# Fitting an antibody Fv to a bacterial kinase

How can a binder cover hydrophobic side chains while satisfying the charges and backbone groups scattered among them? That is the problem at this largely helical site on a predicted kinase from Betaproteobacteria.

Target sequence: MHERHINPDHYLQTSTGRVFTKERQLAAWDRVYEDLEAALRRRSSTPMQLYLVMGVQGSGKTTWIRRNIAALPGAVFLDAALPAARHRARALDIARRCGVEATTVWINTPLEIALARNASRPADERVPEEAMRSVFSLLEAPTVSEGFVRVVEILDNGVSKGL

Starting Fv: VH: EVQLVESGAEVKKPGSSVKVSCKASGDTSTFYEISWVRQAPGQGLEWMGGIISEYDAANYAQKFQGRVTITADESTSTAYMELSSLRSEDTAVYYCARSPLVPADGVNVPTAMDVWGQGTTVTVSS VL: QSALTQPASVSGSLGQSVTISCTGSSSIDSSRLVVSWYQQHPGKAPNLMIYDTKRASGVSNRFSGSKSGNTASLTISGLQAEDEADYYCSSLVFRNKIVFGGGTKLTVL

Predicted starting complex, target first:
Amino acid sequence: MHERHINPDHYLQTSTGRVFTKERQLAAWDRVYEDLEAALRRRSSTPMQLYLVMGVQGSGKTTWIRRNIAALPGAVFLDAALPAARHRARALDIARRCGVEATTVWINTPLEIALARNASRPADERVPEEAMRSVFSLLEAPTVSEGFVRVVEILDNGVSKGL
Amino acid sequence: EVQLVESGAEVKKPGSSVKVSCKASGDTSTFYEISWVRQAPGQGLEWMGGIISEYDAANYAQKFQGRVTITADESTSTAYMELSSLRSEDTAVYYCARSPLVPADGVNVPTAMDVWGQGTTVTVSS
Amino acid sequence: QSALTQPASVSGSLGQSVTISCTGSSSIDSSRLVVSWYQQHPGKAPNLMIYDTKRASGVSNRFSGSKSGNTASLTISGLQAEDEADYYCSSLVFRNKIVFGGGTKLTVL
């Protein structure tokens, strides 16, 4: 697991698969924010940057990060859905308190593609289809007024997302 | 089993404020949203706003923005709705309702309002 | 105007079937439409019947939900006297807001 790549799913694994309870979700996100702050406060020879890589499960967030992480040596990546501004706010506050600029990369994969990829997942990782549709209805396009220095929208990621 | 119990009926004068409470009991194994929905006599249901317990974050219908404040106290499992600058057309039954959140893609999204309070009648008259 | 349109009333005879429609405005993306249905008897709180196309716990299988395009439908088969009530559709819309349809009064003849 790359120390510059932070994903809440990394904290939800068990020996028998991924488990989603209220207590585990709270603990996972607490750990995410702790690790995020630690990473952004780490002393580095390159300027620190935060990349919030947002999009639905199966959109290609992790693929995008893997392709770009070597080219962005001072960057820390938060890999999560983050559909609404309230989901992004605490990470932005952490970046601000650490004096680190934040960029969002919005992997805007079509709903039909995301639904198909979700349906092919193991049962313990599959999200009910109507809940996926509700995530899309929660979507608030990210804006610089939230605190990002830049917003990047990926409309067509030519990389296969079925993995 | 989850139940929602609201505070008692209120009679208010125009220009005043009302604060209705909604106490939840039962299963806390999931996150939920508490919504406030009102119904004027002979009228339909009108969503006023809601609060997501996970974030202590309120969201309001445009019509009520600036007049309604929704808060929650996690320690007592109680949500509150305060409506200010009351008018006679605010005479209604005020319901609280719970929508369980389900985990979806690293976030929690509301489903339907599966548990409702009994309703609080607020009458605004001089 | 409500983003969800319902007929003001529908009627059906005992034992028959009735369908109540709920149509999203053109501003609602039909691929994102998730409609819930509530029954309300006079003087009582609403009661959840359907979430999207799935019945709520304890709801009779005489109630079913479906959708096509930007229209959701509630179908009640084998109408009984206690089905006479107001029915509301609801949906999550832009920026986490919730809207209700105007309601449909079902009369059982």

All complexes here are modelled, so contacts and binding outcomes are predictions, not measurements. H: and L: mark the binder's heavy and light chains, unprefixed residues are the target's, and numbering is sequential along each chain. The reference is the best design so far.

## Round 1: L:N96G

Q: L:N96 in CDR-L3 rests against L138. Would glycine make a stronger or weaker candidate?

A: Much stronger, the prediction says, and it enters the reference. L:G96 forms a backbone-to-backbone hydrogen bond with S137, which L:L92 now also touches. Glycine's flexibility probably permits this approach.

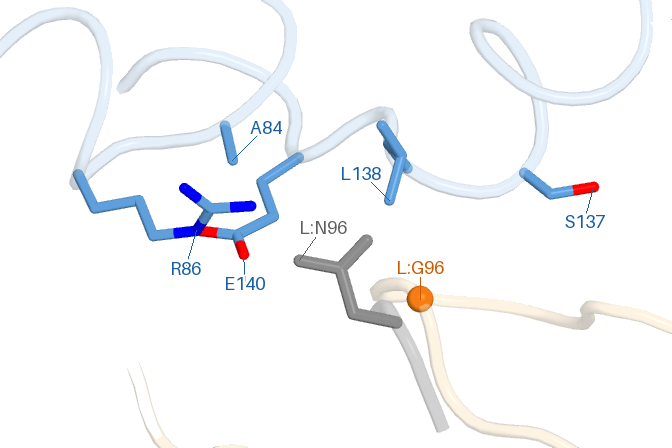
L:N96G is shown near S137 and L138, with the old side chain gray, the new orange and target residues blue. Only one of the repeated predictions is pictured each time, with dashes for its possible hydrogen bonds; some don't hold up in repeat predictions, and the text doesn't count them.

## Round 2: H:V102Y + H:D105N + L:R95Y

Q: In CDR-H3, H:V102 touches P128, while H:D105 contacts Q57 and A81 and pairs with K61 near D9. L:R95 pairs with E140. Do these replacements weaken or strengthen association?

A: They weaken predicted association. H:Y102 adds contact with A131, and H:N105 hydrogen-bonds to D9 and K61. Both salt bridges vanish, a plausible cost, though no replacement is isolated.

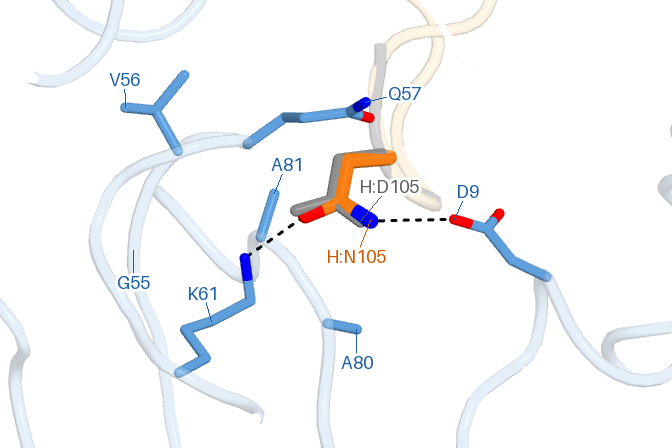
H:D105N is shown with D9, Q57, K61 and A81.

## Round 3: H:A104L

Q: H:A104 in CDR-H3 grazes A81, V127, A131 and V135. Does leucine improve binding?

A: No, predicted binding declines. Leucine settles against the last three, but H:V102 loses P128 and H:V109 loses A131, suggesting that it crowds its own loop.

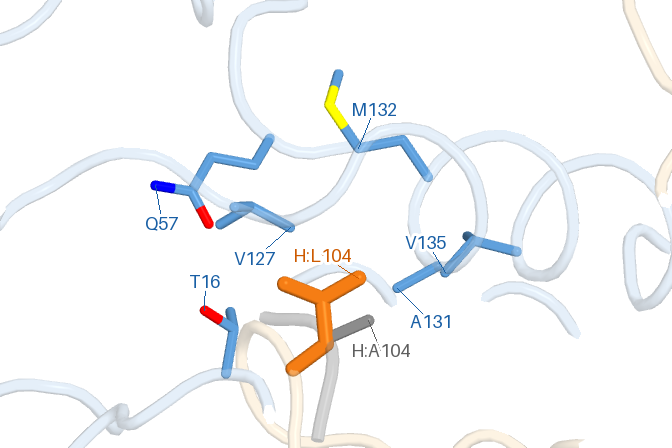
H:A104L is shown with V127, A131 and V135.

## Round 4: H:I52D

Q: H:I52 in CDR-H2 has no consistent target partner. Is aspartate tolerated without loss of affinity?

A: Yes, computed affinity even improves, and the reference adopts it. H:D52 forms a salt bridge with R86, while H:Y55 gains contact with R86 and H87. These gains apparently outweigh a lost bridge between H:E54 and K22.

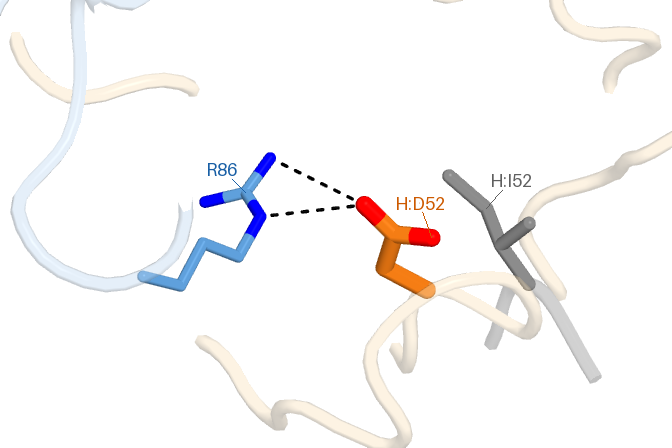
H:I52D is shown with R86.

## Round 5: L:Y51K

Q: Framework residue L:Y51 lies against E130. Does lysine bind worse than the reference?

A: No, it is predicted to be about equivalent, and tyrosine stays. Lysine only brushes E130, but charge attraction may offset the lost packing.

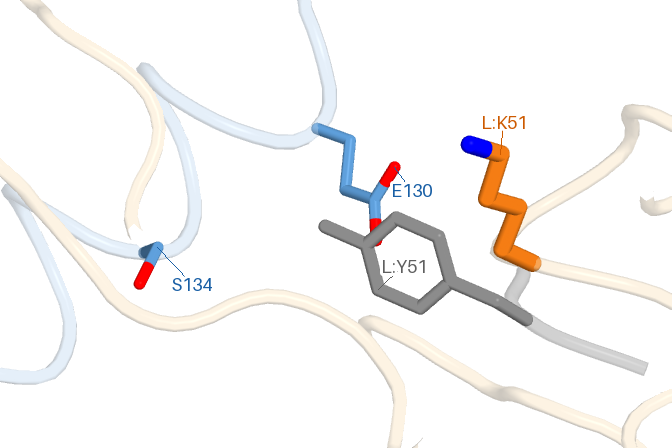
L:Y51K is shown with E130 and S134.

## Round 6: L:F94P

Q: L:F94 in CDR-L3 skims S137. Would proline make a stronger or weaker candidate?

A: Neither, by prediction, so it is not kept. Proline also skims S137, suggesting that the aromatic ring contributes little.

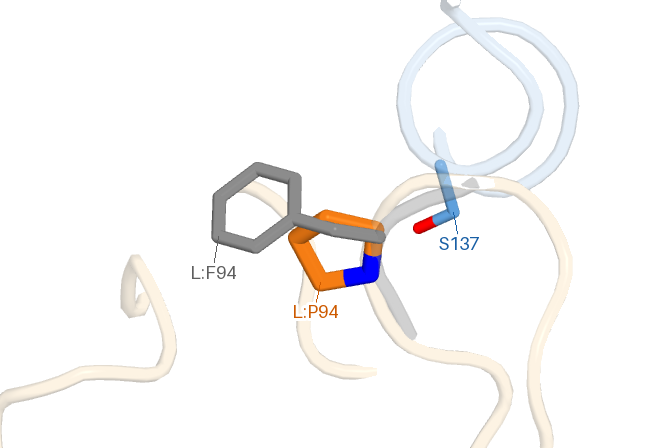
L:F94P is shown with S137.

## Round 7: H:V109Y

Q: H:V109 in CDR-H3 nestles among A131, S134, V135 and L138. Does tyrosine weaken or strengthen association?

A: It greatly weakens modelled association. The binder shifts, tyrosine makes only glancing contacts, and H:D105 loses its hydrogen bond to Q57. The ring is probably too large to seat against this helix.

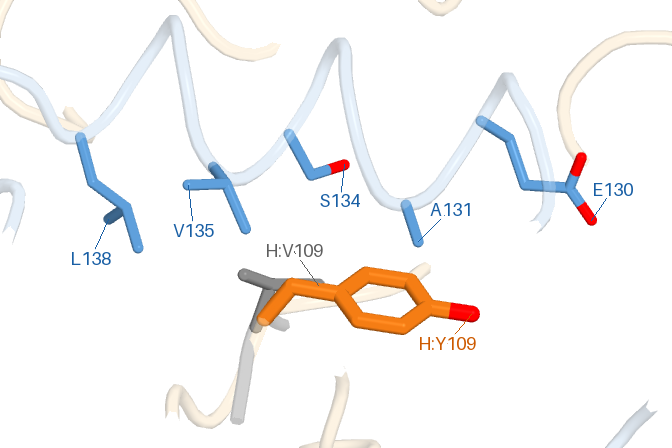
H:V109Y is shown with A131, S134, V135 and L138.

## Round 8: H:Y55R

Q: H:Y55 in CDR-H2 leans on R86 and H87. Does arginine improve on the reference?

A: No, binding is expected to decline. The packing disappears and a positive charge sits near R86, where repulsion is likely.

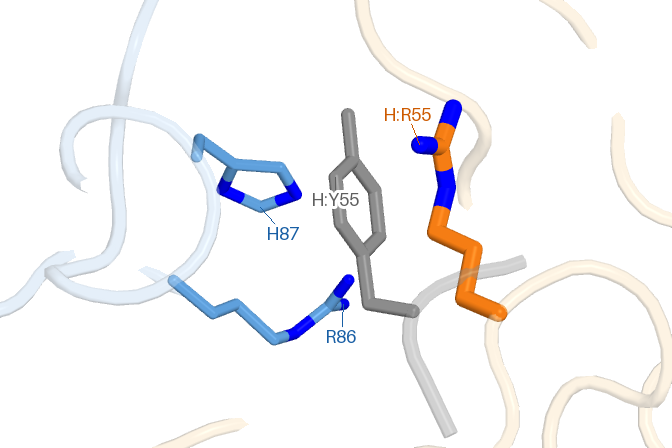
H:Y55R is shown with R86 and H87.

## Round 9: H:D56G + H:P103N + L:V34A

Q: H:D56 has no stable contact, H:P103 in CDR-H3 meets F20, and L:V34 in CDR-L1 touches E130 and R133. Are these replacements tolerated?

A: No, predicted affinity falls sharply. H:G56 remains unengaged, H:N103 keeps F20 and hydrogen-bonds to Q25, and L:A34 scarcely reaches R133. Lost packing and looser loops may both contribute, but their effects cannot be separated.

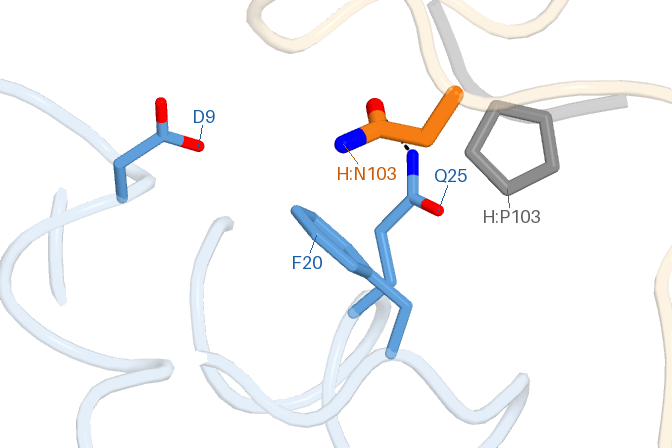
H:P103N is shown with F20 and Q25.

## Round 10: L:L33Q

Q: L:L33 in CDR-L1 hardly reaches R133. Is the glutamine variant a worse binder?

A: No, modelled binding is similar, and the reference stands. Glutamine only grazes R133 and S137, consistent with a peripheral position.

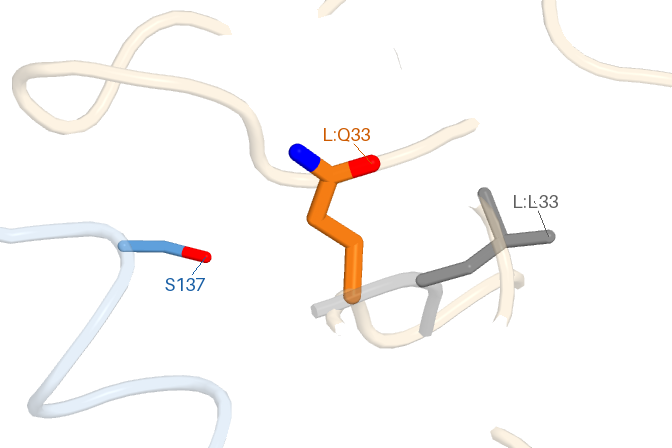
L:L33Q is shown with S137.

## Round 11: H:V109I + L:S31G + L:L92F

Q: H:V109 sits against the helix from A131 to L138, L:S31 has a backbone hydrogen bond to R133, and L:L92 touches S134 and S137. Would this variant be stronger or weaker?

A: Far weaker, by prediction. The binder cannot be placed reliably, so no contacts explain the result. Two enlarged side chains near S134 might overcrowd it.

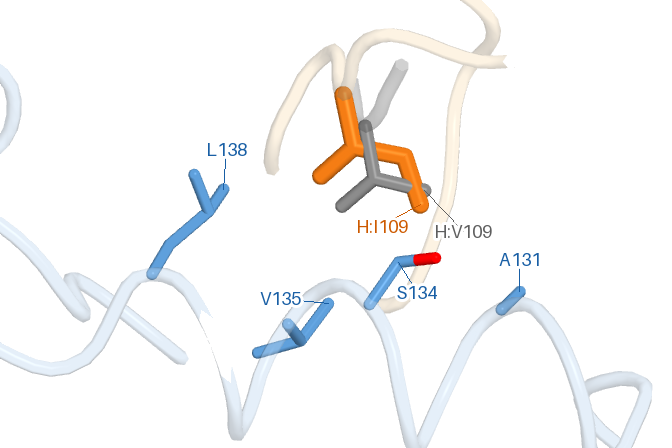
H:V109I is shown with A131, S134, V135 and L138.

## Round 12: H:N108V

Q: H:N108 in CDR-H3 hydrogen-bonds to Q25. Does valine weaken or strengthen association?

A: It weakens computed association. Valine's side chain cannot form that bond, and its faint contact with L138 seems poor compensation.

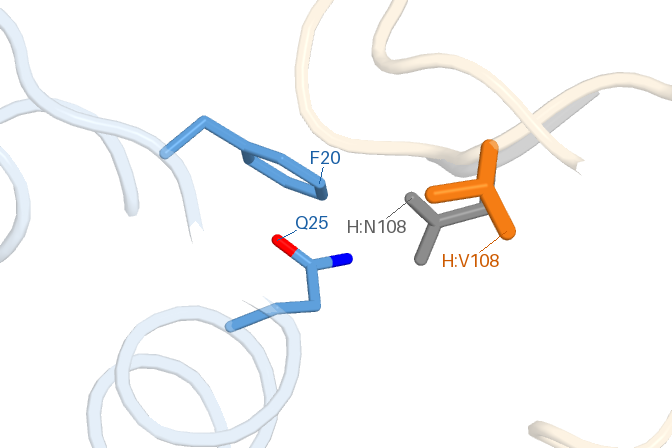
H:N108V is shown with F20 and Q25.

## Round 13: L:Y51I

Q: L:Y51 still lies against E130. Does isoleucine improve binding?

A: No, predicted binding drops. Isoleucine makes no lasting target contact and, unlike lysine, has no charge that might make up for the lost packing.

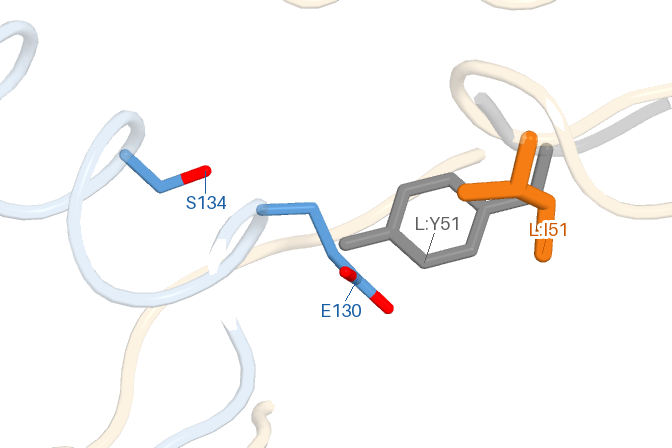
L:Y51I is shown with E130 and S134.

## Round 14: H:F31D + H:Y55N + L:Y51N

Q: H:F31 in CDR-H1 covers K22, Q25 and L26, H:Y55 meets R86 and H87, and L:Y51 meets E130. Is replacing all three rings tolerated?

A: No, modelled affinity is lower. H:D31 forms a salt bridge with K22, but neither asparagine holds a contact, and H:D52 loses R86. Reduced aromatic packing is a likely shared cause.

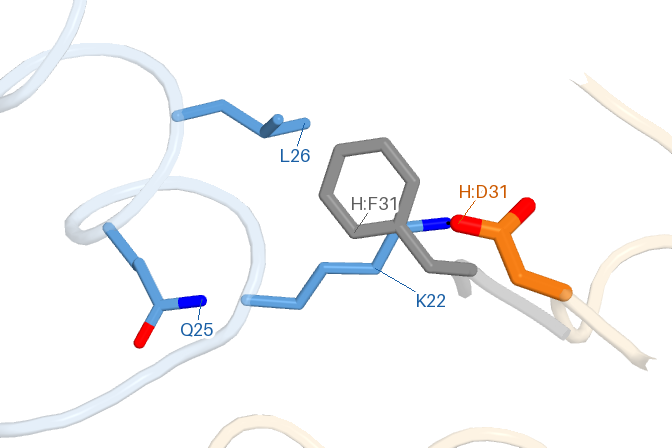
H:F31D is shown with K22, Q25 and L26.

## Round 15: L:L92T

Q: L:L92 in CDR-L3 touches S134 and S137. Is threonine worse for binding?

A: No, the prediction is about level, and leucine stays. Threonine retains only S137, so contact with S134 from here appears dispensable.

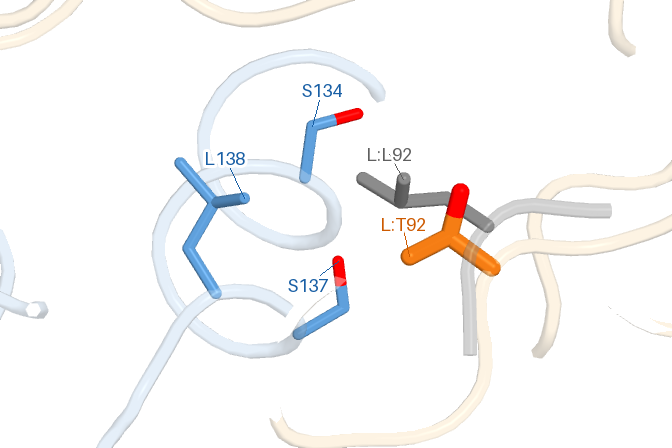
L:L92T is shown with S134, S137 and L138.

## Round 16: H:V107F

Q: H:V107 in CDR-H3 fits against P83 and H87. Would phenylalanine make a stronger or weaker candidate?

A: Weaker, as computed. The ring additionally reaches A81 and V135, but H:A104 loses A131. The extra bulk may disturb the loop's fit.

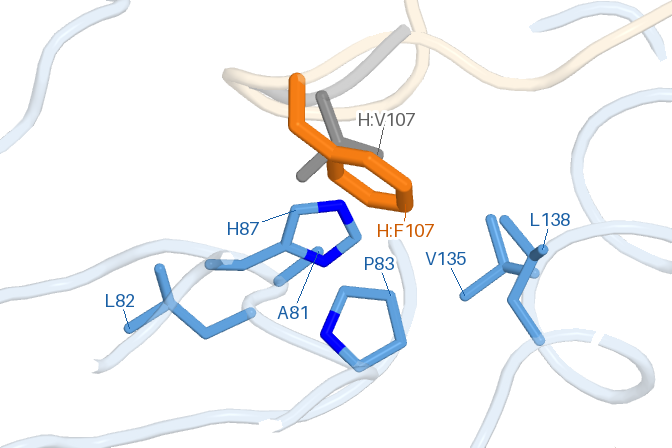
H:V107F is shown with A81, P83, H87 and V135.

## Round 17: L:R32A + L:F94S + L:I98W

Q: L:R32 in CDR-L1 touches F136 and hydrogen-bonds to its backbone. In CDR-L3, L:F94 skims S137 and L:I98 has no regular partner. Do these replacements weaken or strengthen association?

A: They strengthen predicted association and join the reference. L:A32 touches F136 without the hydrogen bond, L:S94 and L:W98 add no contacts, and H:S29 gains a backbone hydrogen bond with K22. These contacts do not clearly explain the gain or single out a replacement.

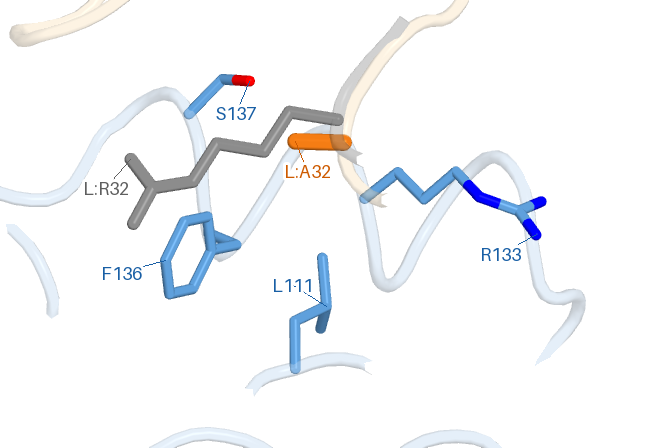
L:R32A is shown with R133, F136 and S137.

## L:N96G + H:I52D + L:R32A + L:F94S + L:I98W

The best design overall carries these five replacements. Its interface is modelled with confidence, and it is predicted to bind far better than the start.

Final Fv: VH: EVQLVESGAEVKKPGSSVKVSCKASGDTSTFYEISWVRQAPGQGLEWMGGIDSEYDAANYAQKFQGRVTITADESTSTAYMELSSLRSEDTAVYYCARSPLVPADGVNVPTAMDVWGQGTTVTVSS VL: QSALTQPASVSGSLGQSVTISCTGSSSIDSSALVVSWYQQHPGKAPNLMIYDTKRASGVSNRFSGSKSGNTASLTISGLQAEDEADYYCSSLVSRGKWVFGGGTKLTVL

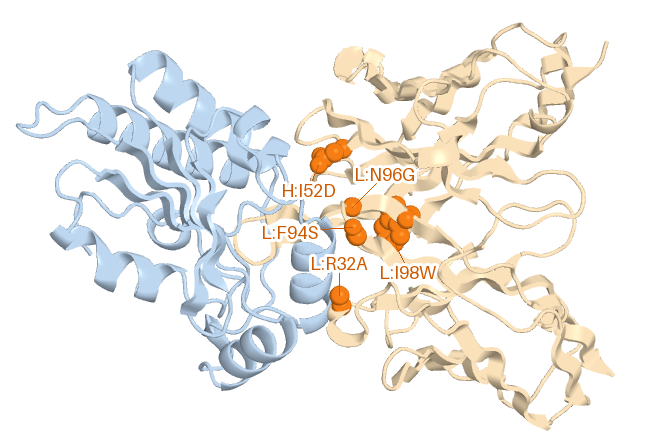
The whole complex shows the target pale blue, the binder pale orange and side chains that differ from the start as orange spheres.

## What this target wants

The predictions favor compact side chains in CDR-H3: valine at H:109 against the helix bearing A131 and V135, valine at H:107 against P83 and H87, and alanine at H:104. They also favor asparagine at H:108 for Q25 and, on evidence from combined replacements only, proline at H:103 and aspartate at H:105.

Around this core, they favor aspartate at H:52 and tyrosine at H:55 for R86, glycine at L:96 for the S137 backbone, and tyrosine or lysine at L:51 near E130. H:F31 and L:V34 supply further packing, though neither is tested alone, and L:A32, L:S94 and L:W98 are supported only as a set.

The predictions argue against added bulk at H:104, H:107 or H:109, positive charge beside R86, and giving up the hydrogen bond to Q25.